# A nanobody against a cyanobacterial NfeD-like protein

The nanobody covered a surface of loops and short strand segments on an NfeD-like C-terminal domain-containing protein from Cyanophyceae. CDR2 lay against the target's C-terminal end, while CDR3 ran along a polar loop, pairing backbone to backbone.

Target sequence: MLLISALIPPIRKSNSRTPDQTSQTSRPLAKVEKAILPGEDGQVYFEGTYWRARFYDPSCQATAAVGDKVEVVVGDRLPLLVMPL

Starting nanobody: QVQLVESGGGLVQAGGSLRLSCAASGFTISNAGMHWYRQAPGKEREWVAAIYLSGGSTHYADSVKGRFTISRDNAKNTVYLQMNSLKPEDTAVYYCNVRRVTSSDYAVLYWGQGTQVTVSA

Structure prediction before any mutation:
Amino acid sequence: MLLISALIPPIRKSNSRTPDQTSQTSRPLAKVEKAILPGEDGQVYFEGTYWRARFYDPSCQATAAVGDKVEVVVGDRLPLLVMPL
Amino acid sequence: QVQLVESGGGLVQAGGSLRLSCAASGFTISNAGMHWYRQAPGKEREWVAAIYLSGGSTHYADSVKGRFTISRDNAKNTVYLQMNSLKPEDTAVYYCNVRRVTSSDYAVLYWGQGTQVTVSA
């Protein structure tokens, strides 16, 4: 499965005559099985199995703890690239 | 129906302050990740600050650390971005972004319409 960049789509791409309230996108989640620390690989459960994972943004200073859900940003190679919710 | 409405933007002199608000409806903000992004003309949207869903910890882009503070008021279902010591390079449209877990396998991302911040030299 190819997952697209952590860059967030524009709020509104068209010239609407009526103001739109909110745009939305559904994004896949993985469950953290080994903590993901800044700049380091951890492990997630995703699509029925376990994957090595790290944060998509290399400057991310968060920690994803065991049991957390993270968004899968890039899933077409290892490590999976994820971001905190 | 989820809605996010940003407000509080405007024109301000360099060194000044603004407080942005993101009023949410259709869900409870304590159950969602709350983020601010910004987009300057001709540039890609960049992440600014977040209160992450897990743990509720706050995090900031290096370019705003020490100047900006994200916070929330659960009673008002509103997230804030206090912006101090503003610089011309902070000029951008600021967007509220929410990440809600909707199932074991998916989250939904919601965006507001944005509020313009213009910092004059």

All structures and shifts in binding were computed, and none was checked by measurement. Numbering is sequential along each chain and follows no antibody scheme. Each variant was compared with the parent sequence, the best design up to that point.

## 1. Y52F+L109S

Predicted binding was reduced by Y52F+L109S. In CDR2, Phe52 kept target Ala62 and Pro84 but lost Leu85. In CDR3, Ser109 retained the backbone bond to target Thr25 but lacked leucine's packing against Arg27. The pose shifted, and neither change could be blamed alone.

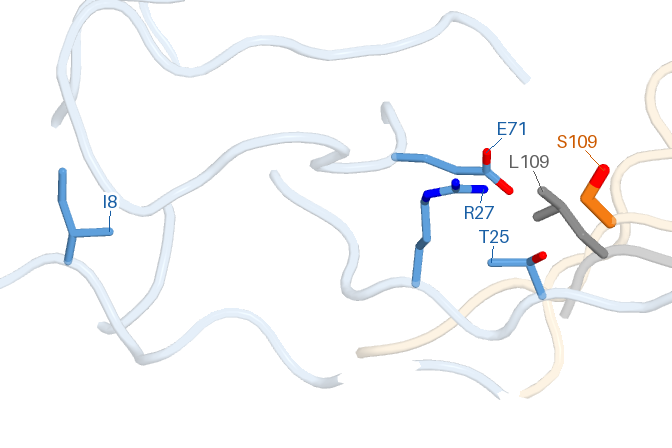
L109S is shown near target Thr25 and Arg27, with the old side chain gray, the new one orange and target residues blue. Each close-up shows one of several predicted models, with close polar atoms joined by dashes; the text follows the consensus of the predictions, so the two can differ.

## 2. Y52F+D105G

Y52F+D105G ranked higher and became the parent sequence. Phe52 kept target Ala62, Pro84 and Leu85, nonpolar partners that apparently needed no hydroxyl. Gly105 in CDR3 lost aspartate's backbone bond to target Leu29. The pose shifted, trading hydrogen bonds to target Asp68 and Lys69 for bonds from binder His35 to target Pro84 and binder Trp47 to target Ser59. Glycine's flexibility may have allowed this.

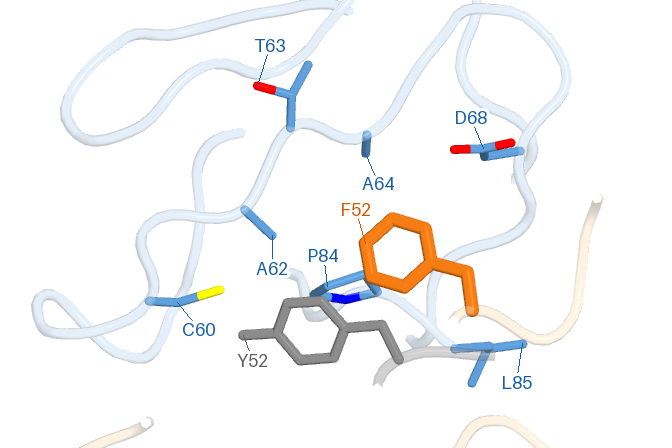
Y52F is shown among target Ala62, Thr63, Pro84 and Leu85.

## 3. Y106W+A107N

Y106W+A107N ranked far lower and gave no reliable pose. In the parent's CDR3, Tyr106 lay against target Ser26, Arg27 and Pro28, while Ala107 paired with the Arg27 backbone and touched Glu71. Enlarging both neighbours may have disrupted that pairing.

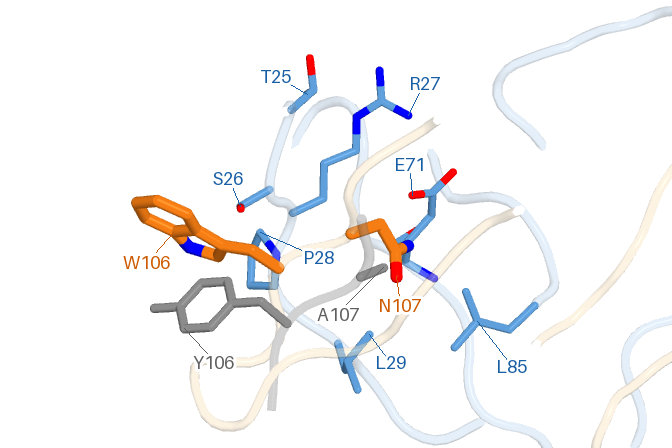
Y106W+A107N is overlaid on the parent's pose beside target Arg27, Pro28 and Glu71.

## 4. Y106Q+L109K

With Y106Q+L109K, predicted binding was greatly reduced. Binder Tyr106 and Leu109 had both rested against target Arg27. Lysine could have repelled that arginine, but the variant's placement was too uncertain to tell.

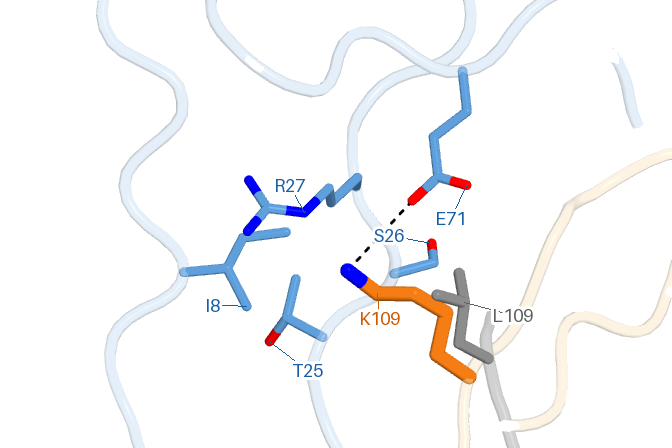
L109K is shown near target Thr25, Arg27 and Glu71.

## 5. Y106L+L109S

Y106L+L109S improved predicted binding and was carried forward. Leu106 packed only against target Ser26, and Ser109 merely grazed the loop. Binder Val108 gained contact with target Ser26. Binder Arg99 left the like-charged target Arg27 and bonded to the Pro84 backbone in place of binder His35, losing its salt bridge to target Glu71. Smaller side chains may have let CDR3 settle, although L109S had also appeared in the lower-ranked first variant.

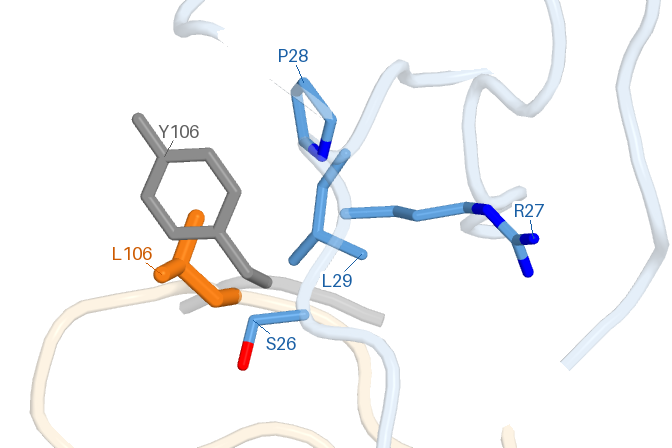
Y106L is shown beside target Ser26, Arg27 and Pro28.

## 6. L53G+L106Y

L53G+L106Y ranked far lower, without a dependable pose. Leu53 in CDR2 had held target Leu85 through both packing and a backbone hydrogen bond. Glycine removed the side chain and may have loosened the backbone. The restored Tyr106 was a less obvious cause, since earlier parents had accommodated it.

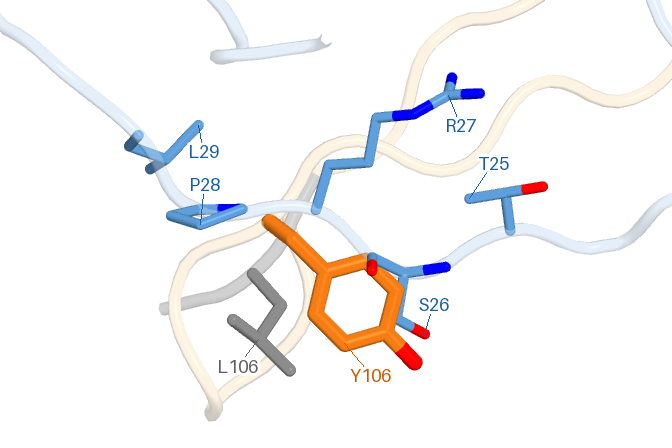
L106Y is overlaid on the parent's pose near target Ser26, Arg27 and Pro28.

## 7. L53Y+H59N

Predicted binding was sharply reduced for L53Y+H59N. Both changes altered CDR2 packing, where Leu53 had met target Leu85 and His59 had met target Ala62. The replacements may have fitted these nonpolar partners poorly, though no trustworthy complex emerged to show it.

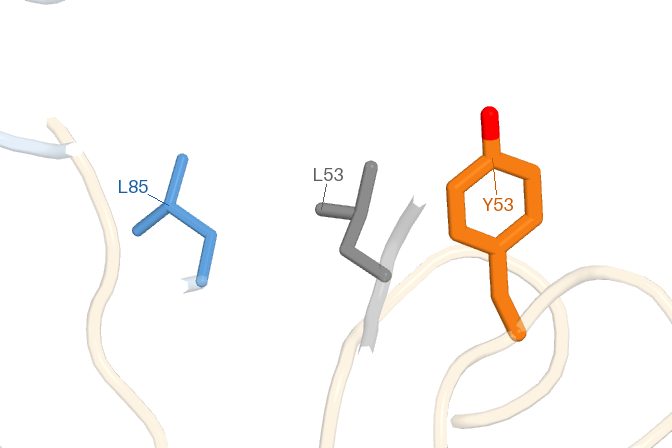
L53Y is placed on the parent's pose beside target Leu85.

## 8. L106E+A107H

L106E+A107H ranked far lower and could not be placed reliably. Glutamate put a charge where Leu106 had touched target Ser26. Histidine put a ring where Ala107 had fitted between target Arg27 and Glu71, possibly crowding the backbone pairing.

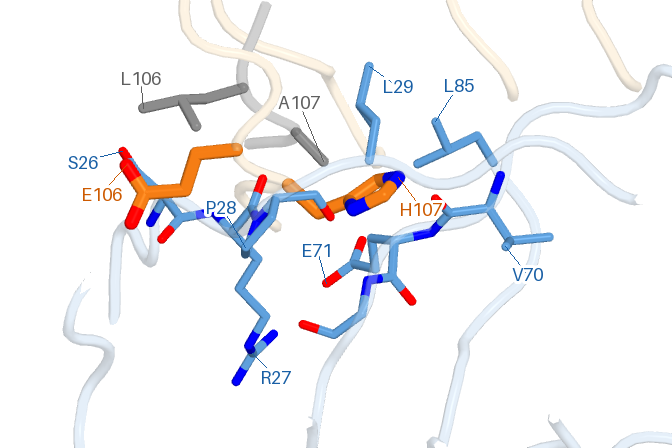
L106E+A107H is overlaid on the parent's pose near target Ser26, Arg27 and Glu71.

## 9. R99I+A107F

R99I+A107F greatly reduced predicted binding and left the pose unresolved. Arg99 in CDR3 had touched target Met83 and Leu85 and bonded to the Pro84 backbone. Isoleucine's side chain could not donate that bond, and phenylalanine probably needed more room than Ala107.

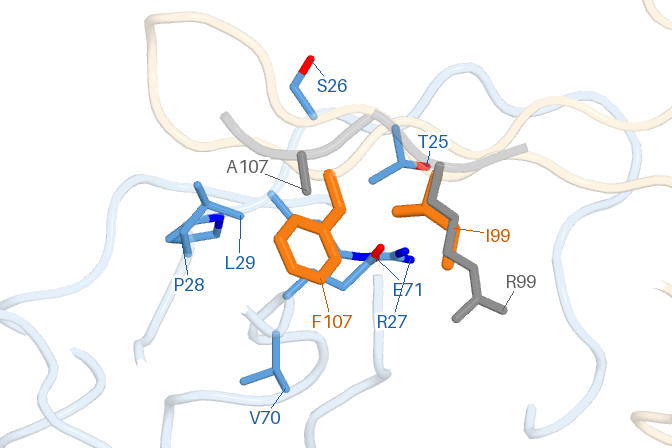
R99I+A107F is laid onto the parent's pose near target Arg27, Leu29 and Glu71.

## 10. H59F+V108I

The H59F+V108I variant ranked far lower, with no credible pose. Binder His59 had contacted target Ala62, and binder Val108 target Ser26. Both replacements were somewhat larger and more hydrophobic, but the contacts did not explain so large a drop.

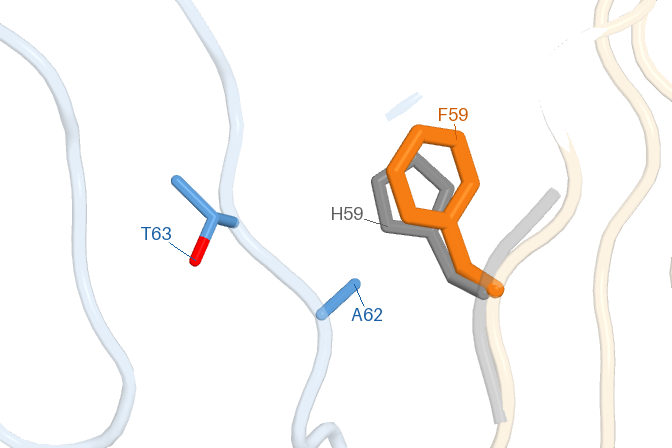
H59F is overlaid on the parent's pose beside target Ala62 and Thr63.

## 11. M34A+S104N

M34A+S104N ranked higher and became the parent sequence. Neither position 34 in CDR1 nor 104 in CDR3 touched the target steadily, before or after. However, binder His35 regained its bond to target Pro84, and binder Arg99 recovered the salt bridge to target Glu71 while leaving Met83. The benefit was probably indirect, perhaps through loop positioning, and could not be assigned to either change.

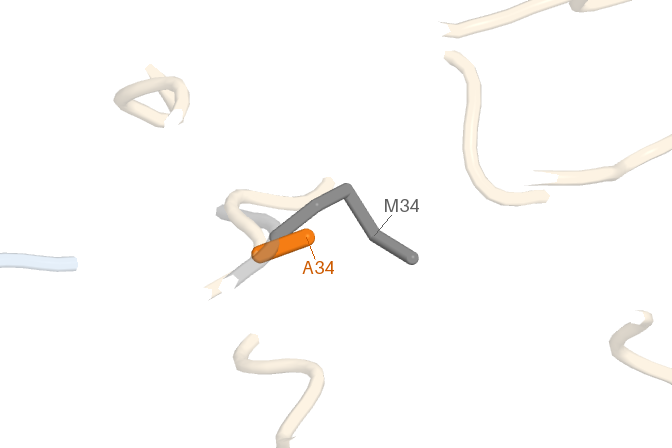
M34A is shown with the old binder laid onto the new pose and no target residue close enough to draw.

## 12. L53F+L106Y

Predicted binding was reduced with L53F+L106Y. Phe53 preserved the contacts with target Leu85, and Tyr106 packed against target Ser26, Arg27 and Pro28, which leucine had only brushed. Yet the pose shifted, separating binder Arg99, Ala107 and Arg45 from target Glu71, Leu85 and Ile8, respectively. Those losses may have outweighed the added packing.

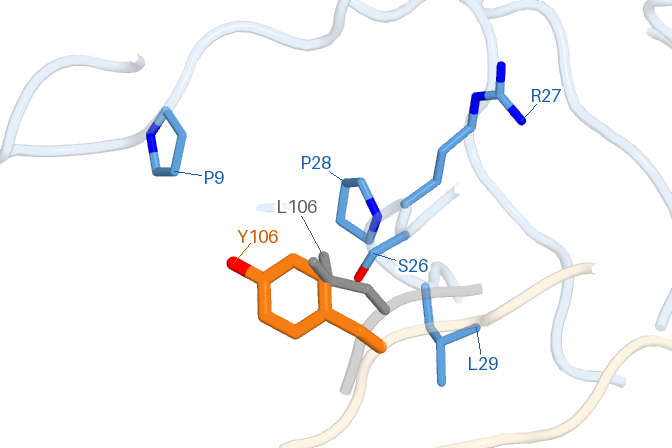
L106Y is shown alongside target Ser26, Arg27 and Pro28.

## 13. G33F+A107Q

G33F+A107Q ranked far lower and yielded no convincing complex. Gly33 in CDR1 had just reached target Leu85, and binder Ala107 had nestled against target Glu71 and Leu85. Bulk at either small residue could have obstructed this close approach.

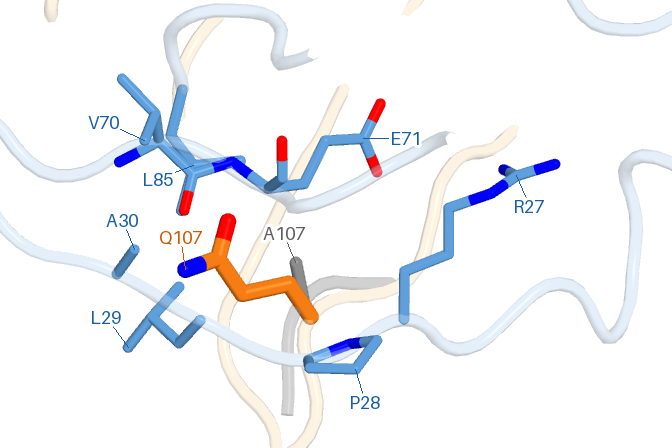
A107Q is placed on the parent's pose among target Arg27, Glu71 and Leu85.

## 14. R99Q+A107M

For R99Q+A107M, predicted binding was greatly reduced and the pose was uncertain. Neutral Gln99 could not reproduce arginine's salt bridge to target Glu71. Met107, like the earlier replacements there, exceeded alanine in size, suggesting a limit of space regardless of polarity.

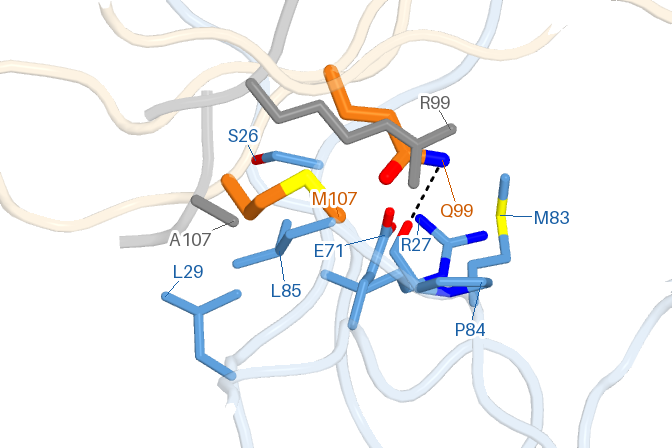
R99Q+A107M is shown near target Glu71, Pro84 and Leu85.

## 15. F52V+L53T

F52V+L53T ranked far lower. Thr53 kept both the backbone bond and the packing with target Leu85. Val52 lost the ring's contacts with target Ala62, Thr63 and Pro84 and only skimmed Leu85, so it was probably too short to span this patch. Binder Asp62 also lost its packing against target Gln61.

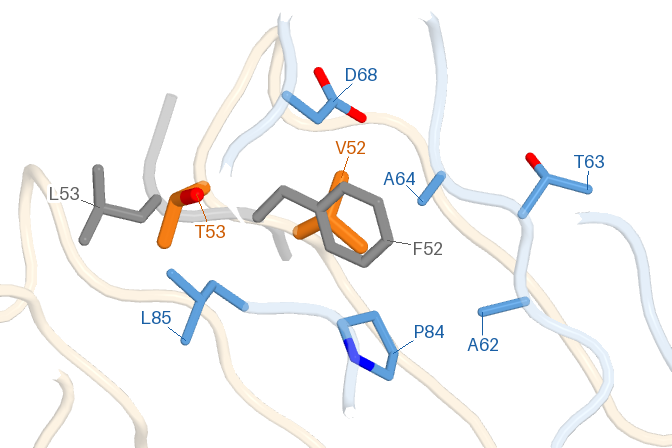
F52V+L53T is shown with target Ala62, Thr63, Pro84 and Leu85.

## 16. H35L+L106Y

H35L+L106Y sharply reduced predicted binding. His35 in CDR1 had rested on target Pro84 and bonded to its backbone, whereas Leu35 scarcely reached it and had no side-chain donor. Tyr106 added packing against target Arg27 and Pro28, apparently without compensating.

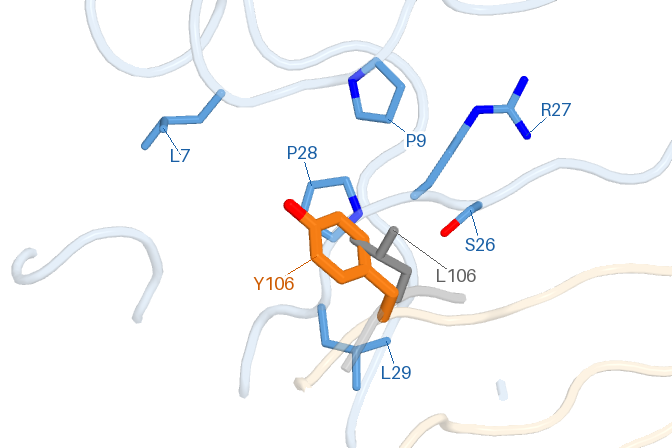
L106Y is shown near target Arg27, Pro28 and Leu29.

## What the predictions favored

The best design was variant 11, carrying M34A+Y52F+S104N+D105G+Y106L+L109S. It ranked far higher than the start, with a confidently predicted interface.

Final nanobody: QVQLVESGGGLVQAGGSLRLSCAASGFTISNAGAHWYRQAPGKEREWVAAIFLSGGSTHYADSVKGRFTISRDNAKNTVYLQMNSLKPEDTAVYYCNVRRVTSNGLAVSYWGQGTQVTVSA

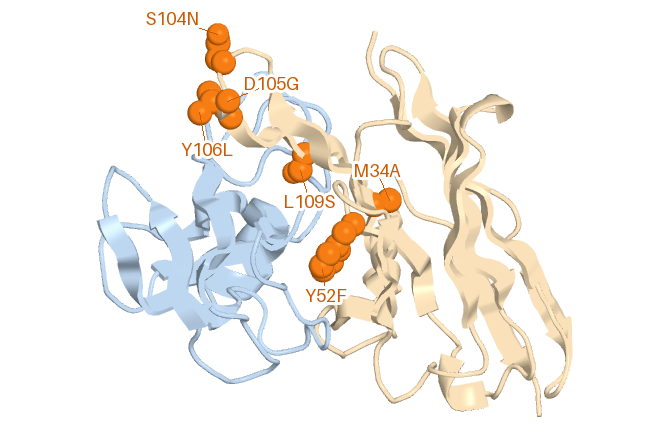
The final complex is shown with the target pale blue, the binder pale orange and side chains differing from the start as orange spheres.

Because changes came in pairs, the preferences at single positions remain inferences. Around target Pro84 and Leu85, the predictions favored a binder with an aromatic ring at 52, leucine at 53 and a hydrogen-bonding histidine at 35. Arginine at 99 supplied the reach and charge to link target Pro84 and Glu71. Binder Trp47, His59 and Asp62 covered the target loop from Ser59 to Thr63.

Along target Thr25 to Arg27, the predictions favored backbone pairing through the binder's small Ala107 and Ser109, with leucine at 106. Every variant that enlarged Ala107 or replaced Arg99, His35, Leu53 or His59 ranked lower, as did every return to Tyr106. For this target, the predictions therefore favored keeping CDR3 compact and preserving the bonds to Glu71 and Pro84, while avoiding bulk at binder position 107 or a short side chain at 52.